The binder covered a broad stretch of the surface of a bacterial 2-deoxy-D-gluconate 3-dehydrogenase. On one side lay a helical segment with exposed hydrophobic side chains and a charged rim. On the other, a series of loops offered backbone groups for hydrogen bonding and niches for aromatic rings. All structures and binding outcomes described here were computed, and none was measured experimentally.

Target sequence: MSLFDLSGKVTIVTGAGRGIGKSIALGMAEAGSNIVLCSRTESELEQVAEEINGRGADVFAVPCDVTKREDIQRVVDLTVERFERIDTLINNAGMTIKMPAVDFTLEDWNKVLSINLTGAFLFAQAVGKQMIKQKQGKIINISSIAAETALTGSVAYCASKGGVDMVTKVLAVEWAKYGINVNGIAPAYIETPLVEAVKETRSGFEERVKERTPLGRLGSPEEIVGAAIYLASDCSSYVTGETIKVDGGWTALGL

Starting sequence of the 63-residue minibinder: MTEDEKELKRLRKVLKVLEEEGSAHTVFMVSDYFEEEPDDDEDNEEINEVVREIKRIFRRFPF

Computed backbone of the complex, before any changes:
Amino acid sequence: MSLFDLSGKVTIVTGAGRGIGKSIALGMAEAGSNIVLCSRTESELEQVAEEINGRGADVFAVPCDVTKREDIQRVVDLTVERFERIDTLINNAGMTIKMPAVDFTLEDWNKVLSINLTGAFLFAQAVGKQMIKQKQGKIINISSIAAETALTGSVAYCASKGGVDMVTKVLAVEWAKYGINVNGIAPAYIETPLVEAVKETRSGFEERVKERTPLGRLGSPEEIVGAAIYLASDCSSYVTGETIKVDGGWTALGL
Amino acid sequence: MTEDEKELKRLRKVLKVLEEEGSAHTVFMVSDYFEEEPDDDEDNEEINEVVREIKRIFRRFPF
């Protein structure tokens, strides 16, 4: 039996219809976990659910706006009704708005924070209430190198990810007595279909990323998934309040 | 047909992939590479239009 076998576990993934959330959902299912997929777009979830069913894990999808407590509670209720437990929450749903700070509207600022920060907390809170009853659980918040490094045009996104890292720490400290681990994953630049398409029309993109990254390359979705499986597994039982940087050394480099 | 037509094809592919596979993280990673203003005296308005559409999606990309 693999130390990272998640057979019989139940994992909720937010923002699961595409991108890193989809990759994590697929990888967690491959490791044996049953999967609950959440996003605002039902058709995207159906496609991901079909991919997971082809891999033998039990799966279902629930449309959910992470800014709505009632949507979140419906996901929790349906998950418990079907599986009687929640073992892992992957908080991945997010939004970004690109705008110079001087032109950033309060409305846009609030929208980014409401989804990336408030939504992650609300979901963690609702799932946490169930995990407290179980005396067991793992919460994994998808952060970013933007929580520790600045990028132009990204003031709300960076603020929201910095906030998520502190939510991780506070919940880890408060919920340790219930056997709940709360951690994060901070990706840098990851190879995706969008990145591949952009490389063809913006030739300087890849070179700049490679030069800035000590490992000299972009990461792969599987390299994010590995961290998620580790943090969801019993192998990480003494890890809590930590955000793992899966960034090729990006944030470790000063010069 | 030529460099402009090749670039238009590449940009239309970006738009398609963005609509199909874009997410907050992936948009965050690539959006800086489309911050250039459209060139109003550029000889290909179709390129400028596609770039503007890509930037419009980046501005308010839903999760």

In the starting model, V14, V17 and L18 of the binder's first helix rested on a patch formed by target P193, L194, A197 and V198. A short loop passed target R18 and led into the second helix, which supplied much of the interface from H25 to F34. In the binder's tail, R60 paired with target D108, and F63 lay near target R40, V66 and I115. Each step altered the working design, meaning the best variant up to that point, and was compared with it.

## Step 1: S23H/V30L

The pair S23H/V30L was disfavored by the calculation. Binder S23, in the short loop, had touched target R18, while V30 in the second helix had sat among target L194, V195, V198 and F205. Both replacements added bulk, but the variant could not be placed reliably on the target, and neither could be singled out as the cause.

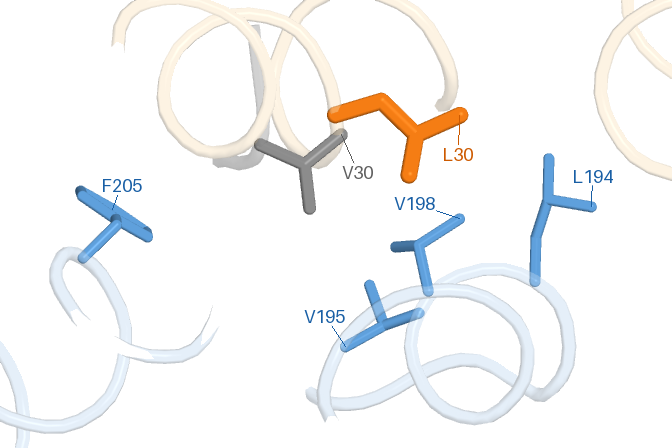
V30L beside target L194, V195, V198 and F205, with the old side chain in gray, the new one in orange and target residues in blue. Only one of the repeated predictions is pictured each time, with dashes for its possible hydrogen bonds; the text follows the consensus of the predictions, so the two can differ.

## Step 2: G22N/S31Q

With G22N/S31Q, the binder was predicted to bind worse. The backbone of loop residue G22 had hydrogen-bonded to target R18, and S31 in the second helix had only grazed target K98. Glycine permits turns that other residues adopt less easily, which may have mattered, though the new complex was too uncertain to tell.

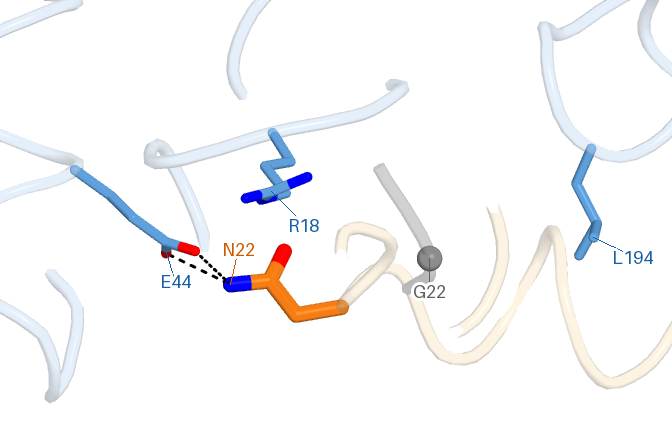
G22N with target R18, E44 and L194.

## Step 3: L11Q/R60M

For L11Q/R60M, the predicted effect was negative. The first substitution put a polar amide where the first helix had met target T201. The second removed the tail's salt bridge to target D108, along with a possible repulsion from target K111. No dependable binding mode emerged to show which change mattered.

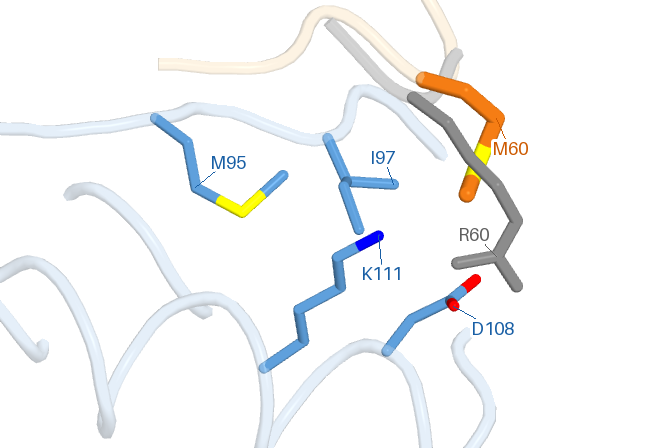
R60M near target M95, I97, D108 and K111.

## Step 4: E21L/F34Y

E21L/F34Y was also disfavored. Binder E21, at the end of the first helix, had leaned against target P193, and F34 in the second helix against target V198 and R202. The substitutions removed a charge and added a ring hydroxyl, but with the binder's position unresolved, the contacts gave no explanation.

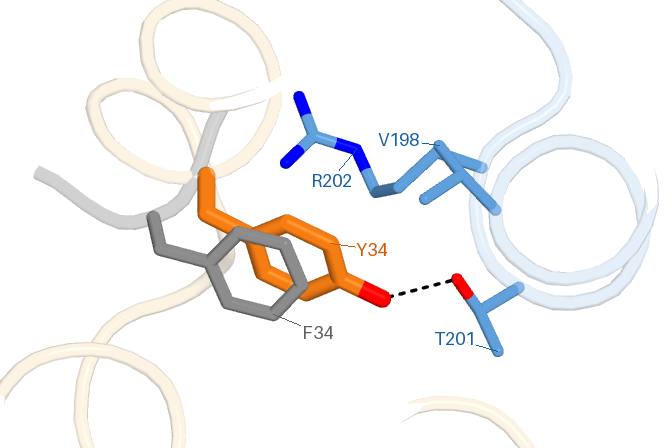
F34Y alongside target V198, T201 and R202.

## Step 5: F34M

The single substitution F34M had a negative predicted effect. It exchanged the rigid ring lying against target V198 and R202 for a flexible thioether chain, and no trustworthy complex was obtained. In this background the ring may have helped seat the second helix. The starting sequence remained the working design.

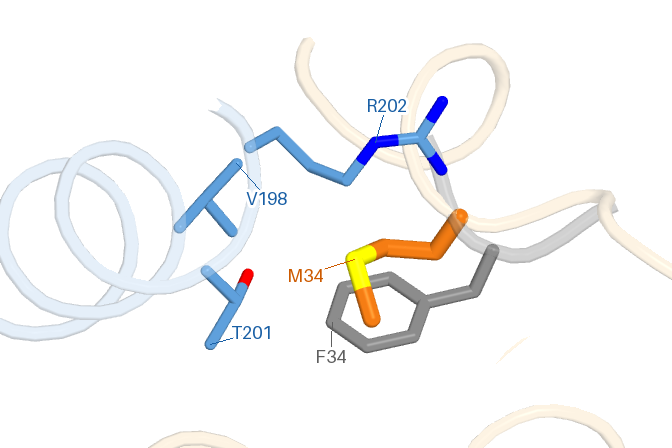
F34M with target V198, T201 and R202.

## Step 6: S23D/F34M

The S23D/F34M variant was predicted to bind better and became the working design. Binder D23 touched target G19, whereas the serine had touched R18, and M34 kept target V198 but lost R202. Binder M29 shifted from target I190 toward I145 and A188.

Since F34M alone had been disfavored, the comparison pointed to S23D as the helpful change, at least alongside methionine. An aspartate just ahead of a helix can stabilize its first turn, a plausible explanation that the contacts did not establish.

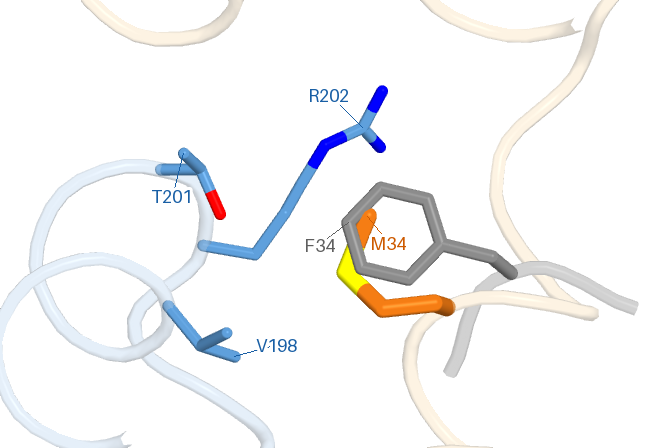
F34M in the double substitution, next to target V198, T201 and R202.

## Step 7: E36R/F63L

E36R/F63L was strongly disfavored by the calculation. Binder E36, in the second helix, had formed a salt bridge with target R208, so arginine set like charges opposite each other. Leucine removed the terminal ring that had lain among target R40, D65, M95 and I115. Either change could have contributed, and the variant had no well-defined placement.

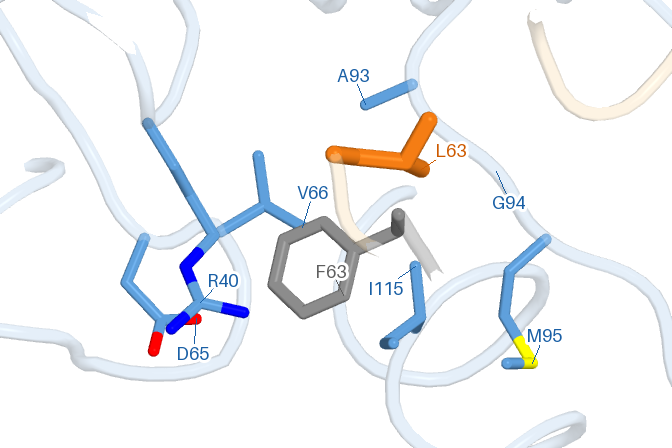
F63L among target R40, D65, V66, A93, G94, M95 and I115.

## Step 8: A24E/R60K

The substitutions A24E/R60K had a large negative predicted effect. Binder loop residue A24 had fitted against target G94 and M95, where a long, charged side chain probably lacked room. Lysine retained the charge with which R60 had engaged target D108, but had less reach. Without a reliable model of the complex, these remained inferences.

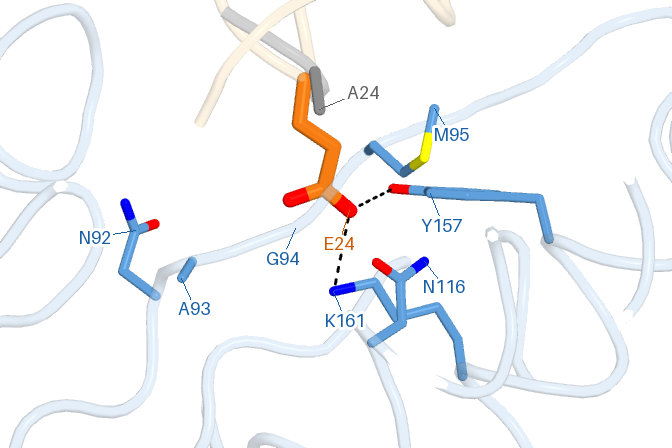
A24E surrounded by target N92, A93, G94, M95, N116, Y157 and K161.

## Step 9: E19L/F63Y

E19L/F63Y was favored by the calculation and carried forward. Binder Y63 preserved the phenylalanine's contacts and added hydrogen bonds to the backbone of target C64 and V66, a role suited to its hydroxyl. In the first helix, L19 kept the backbone hydrogen bond that E19 had made to target R18. The tyrosine offered the clearer explanation, although neither substitution was tested alone.

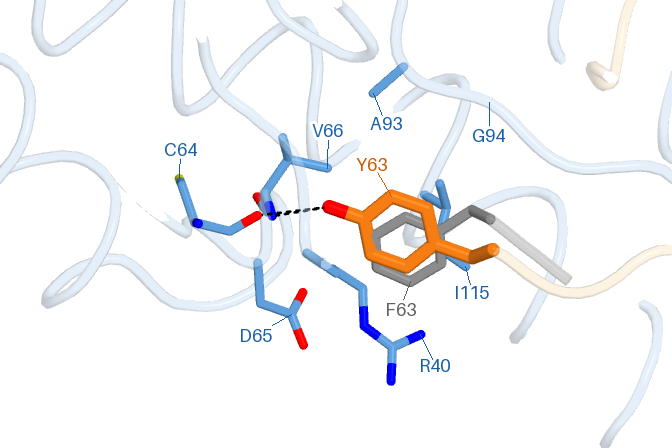
F63Y with target R40, C64, D65, V66, A93, G94 and I115.

## Step 10: K13E/M29I

After K13E/M29I, the binder was predicted to bind far worse. K13 in the first helix had paired with target E200, which a glutamate would tend to repel. M29 in the second helix had extended toward target I145, A188 and Y189, a space that branched isoleucine might fill poorly. The resulting geometry was too uncertain to separate these possibilities.

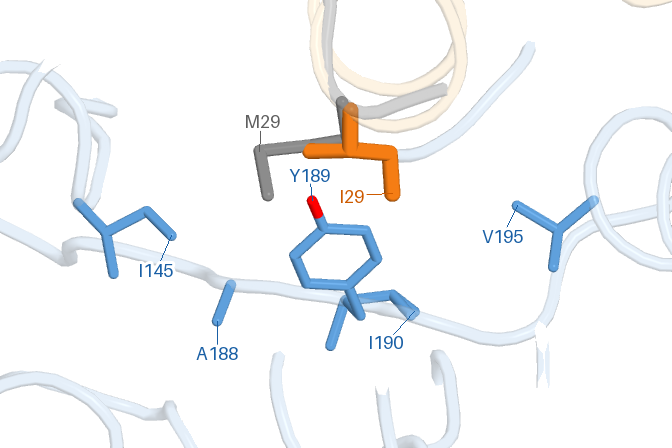
M29I near target I145, A188, Y189, I190 and V195.

## Step 11: E37L

For E37L, the predicted effect was positive, and the substitution was kept. This loop residue, just beyond the second helix, traded a salt bridge with target R202 for contact with target S203. In the first helix, D4 now paired with R202, and E7 touched target T201 and hydrogen-bonded to the R202 backbone. Removing one acidic partner apparently freed the arginine to engage another part of the binder.

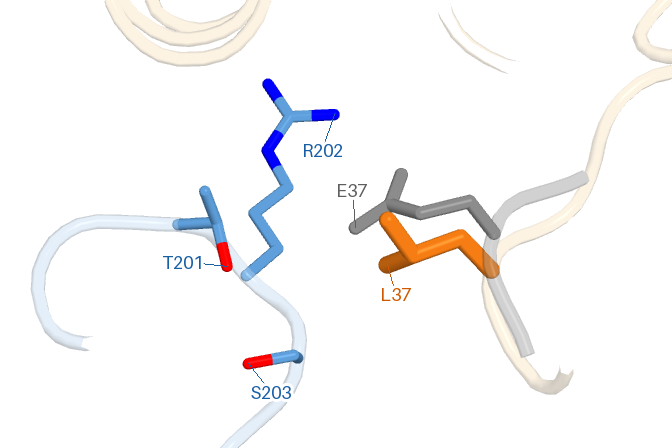
E37L beside target T201, R202 and S203.

## Step 12: V30W/Y63W

V30W/Y63W was disfavored. Binder W30 reached beyond target V198 and F205 to Y189, V195, E206 and L218, but the D4 salt bridge and E7 hydrogen bond to target R202 disappeared. W63 lost the tyrosine's hydrogen bond to target V66. Wider packing seemingly did not compensate for these polar losses.

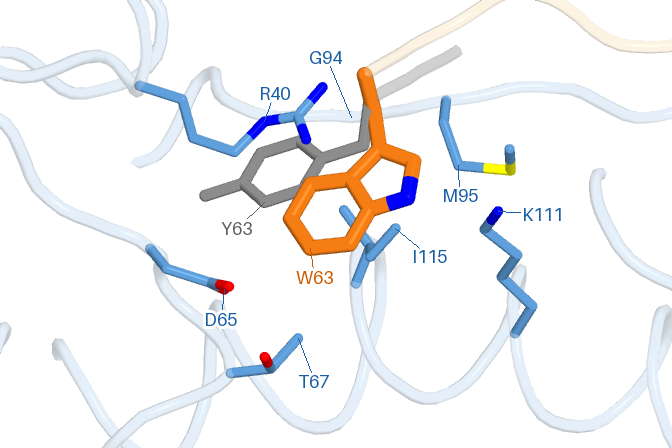
Y63W among target R40, D65, T67, G94, M95, K111 and I115.

## Step 13: F58Y/Y63W

The F58Y/Y63W variant was predicted to bind worse. In the third helix, F58 had only skimmed target K98 and L194, whereas Y58 settled against K98. W63 kept the tyrosine's packing partners but lost the hydrogen bonds to target R40 and V66. This second decline cast suspicion on tryptophan at position 63 without isolating its effect.

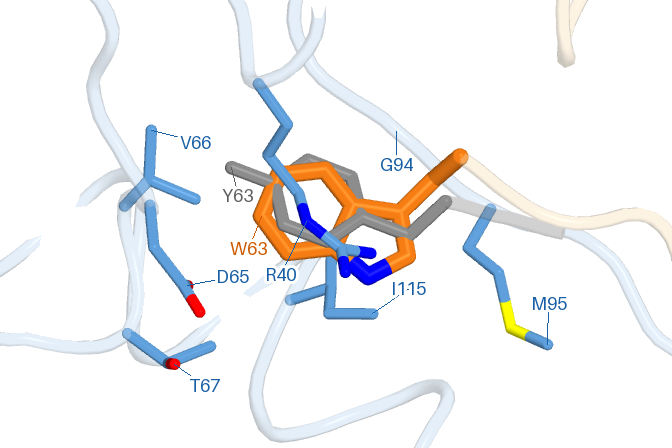
Y63W with target R40, D65, V66, T67, G94, M95 and I115.

## Step 14: E7D/E21I

For E7D/E21I, both in the first helix, the predicted effect was strongly negative. I21 still touched target P193, as the glutamate had. D7, however, lost its hold on target T201 and R202, and the D4 salt bridge to R202 went too. Aspartate may have been too short despite its unchanged charge, though isoleucine could also have carried a cost.

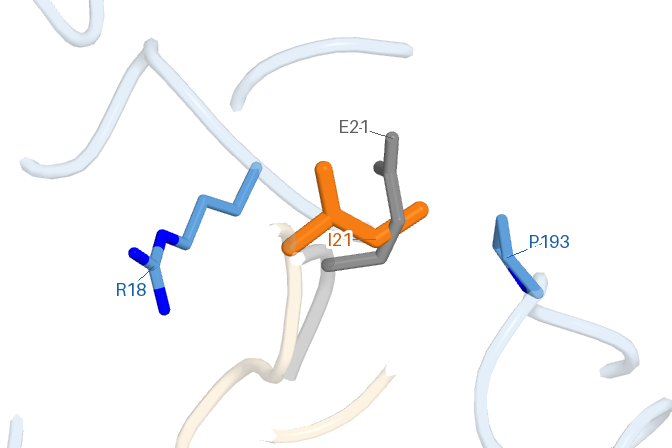
E21I next to target R18 and P193.

## Step 15: T26V

T26V alone was heavily disfavored. Binder T26, early in the second helix, had hydrogen-bonded to target T192 while touching L194 and V195. Valine, similar in shape but lacking the hydroxyl, lay against T192 and L194 without that bond. The binder's D4 salt bridge and E7 hydrogen bond to target R202 were also lost, and new polar contacts elsewhere did not compensate.

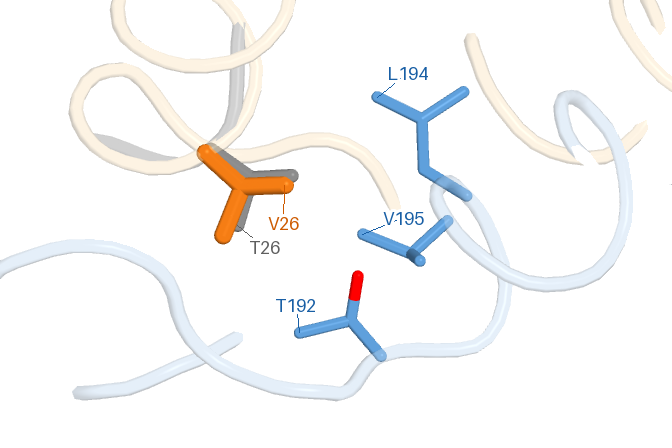
T26V with target T192, L194 and V195.

## Step 16: E7L/E35K

A binder carrying E7L/E35K was predicted to bind much worse. L7 could not reproduce the glutamate's hydrogen bond to the backbone of target R202 and made no lasting contact. In the second helix, E35 had rested against target K98, whereas K35 merely brushed target T152, perhaps deflected by the like charge. The result again suggested a role for E7, without proving it.

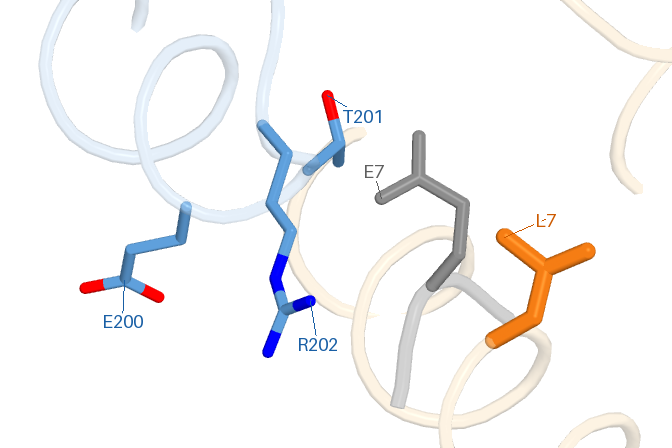
E7L near target E200, T201 and R202.

## Step 17: T26I

T26I had a large negative predicted effect. Isoleucine contacted target I190, T192, L194 and V195, a wider area than threonine had covered, but could not hydrogen-bond to T192 through its side chain. With valine and isoleucine each disfavored as single substitutions, the missing hydroxyl was the simplest shared explanation.

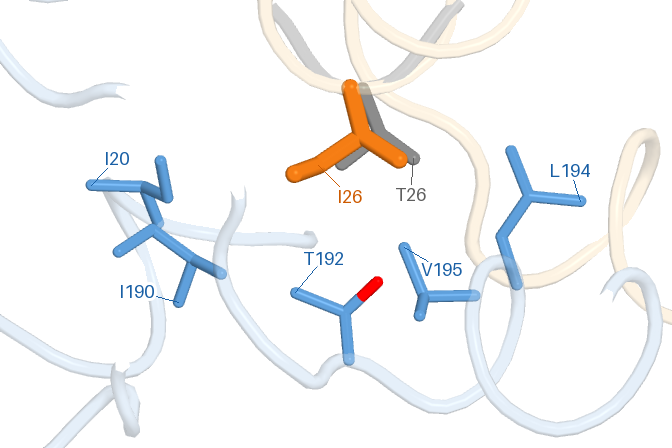
T26I among target I20, I190, T192, L194 and V195.

## Step 18: V30L

V30L was favored by the calculation and retained. Leucine kept the valine's contacts with target V198 and F205 and reached V195, which binder T26 relinquished, while binder Y33 gained target V209. The modestly larger side chain probably filled this hydrophobic hollow better, and leucine also suits a helix. The decline in step 1 may therefore have reflected S23H or the earlier background.

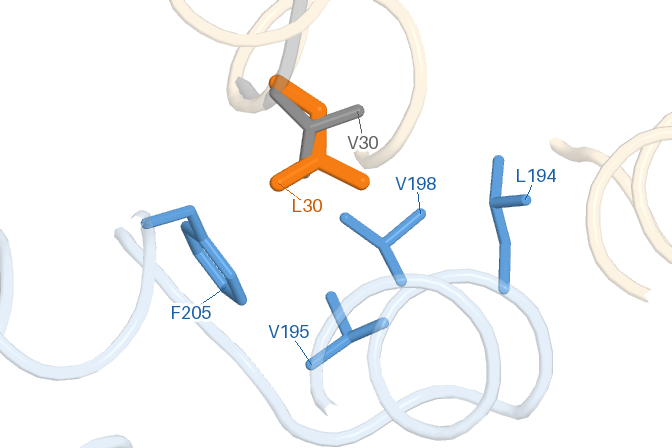
V30L against target L194, V195, V198 and F205.

## The resulting design and the target's preferences

The best design overall carried E19L/S23D/V30L/F34M/E37L/F63Y. It had a confidently modelled interface and was predicted to bind far better than the start.

Final sequence: MTEDEKELKRLRKVLKVLLEEGDAHTVFMLSDYMEELPDDDEDNEEINEVVREIKRIFRRFPY

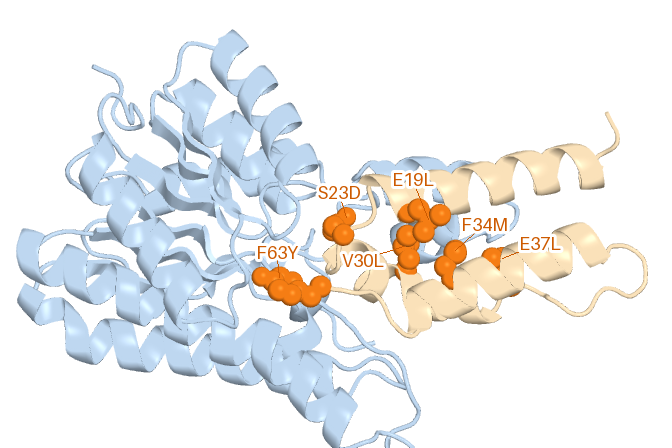
The whole final complex, with the target in pale blue, the binder in pale orange and side chains that differ from the start as orange spheres.

The predictions favored a hydrophobic core held by precisely placed polar groups. The binder's second helix carried that core through F28, M29, L30 and Y33, supported by V14, V17 and L18 of the first helix. The clearest preferences were threonine at position 26, bonding to target T192; leucine at 30, facing target V195, V198 and F205; and leucine over glutamate at 37, leaving target R202 to binder D4 and E7. Aspartate at 23 was favored in the presence of M34.

On the less direct evidence of paired substitutions, the predictions also favored tyrosine at binder position 63 to bond with the target backbone, glutamate at 7, small residues at 22 and 24, and charges at 36 and 60 complementary to target R208 and D108. They argued against purely hydrophobic side chains at 26 and, more tentatively, against tryptophan at 30 or 63, branching at 29, and charge reversals at 13, 35 or 36.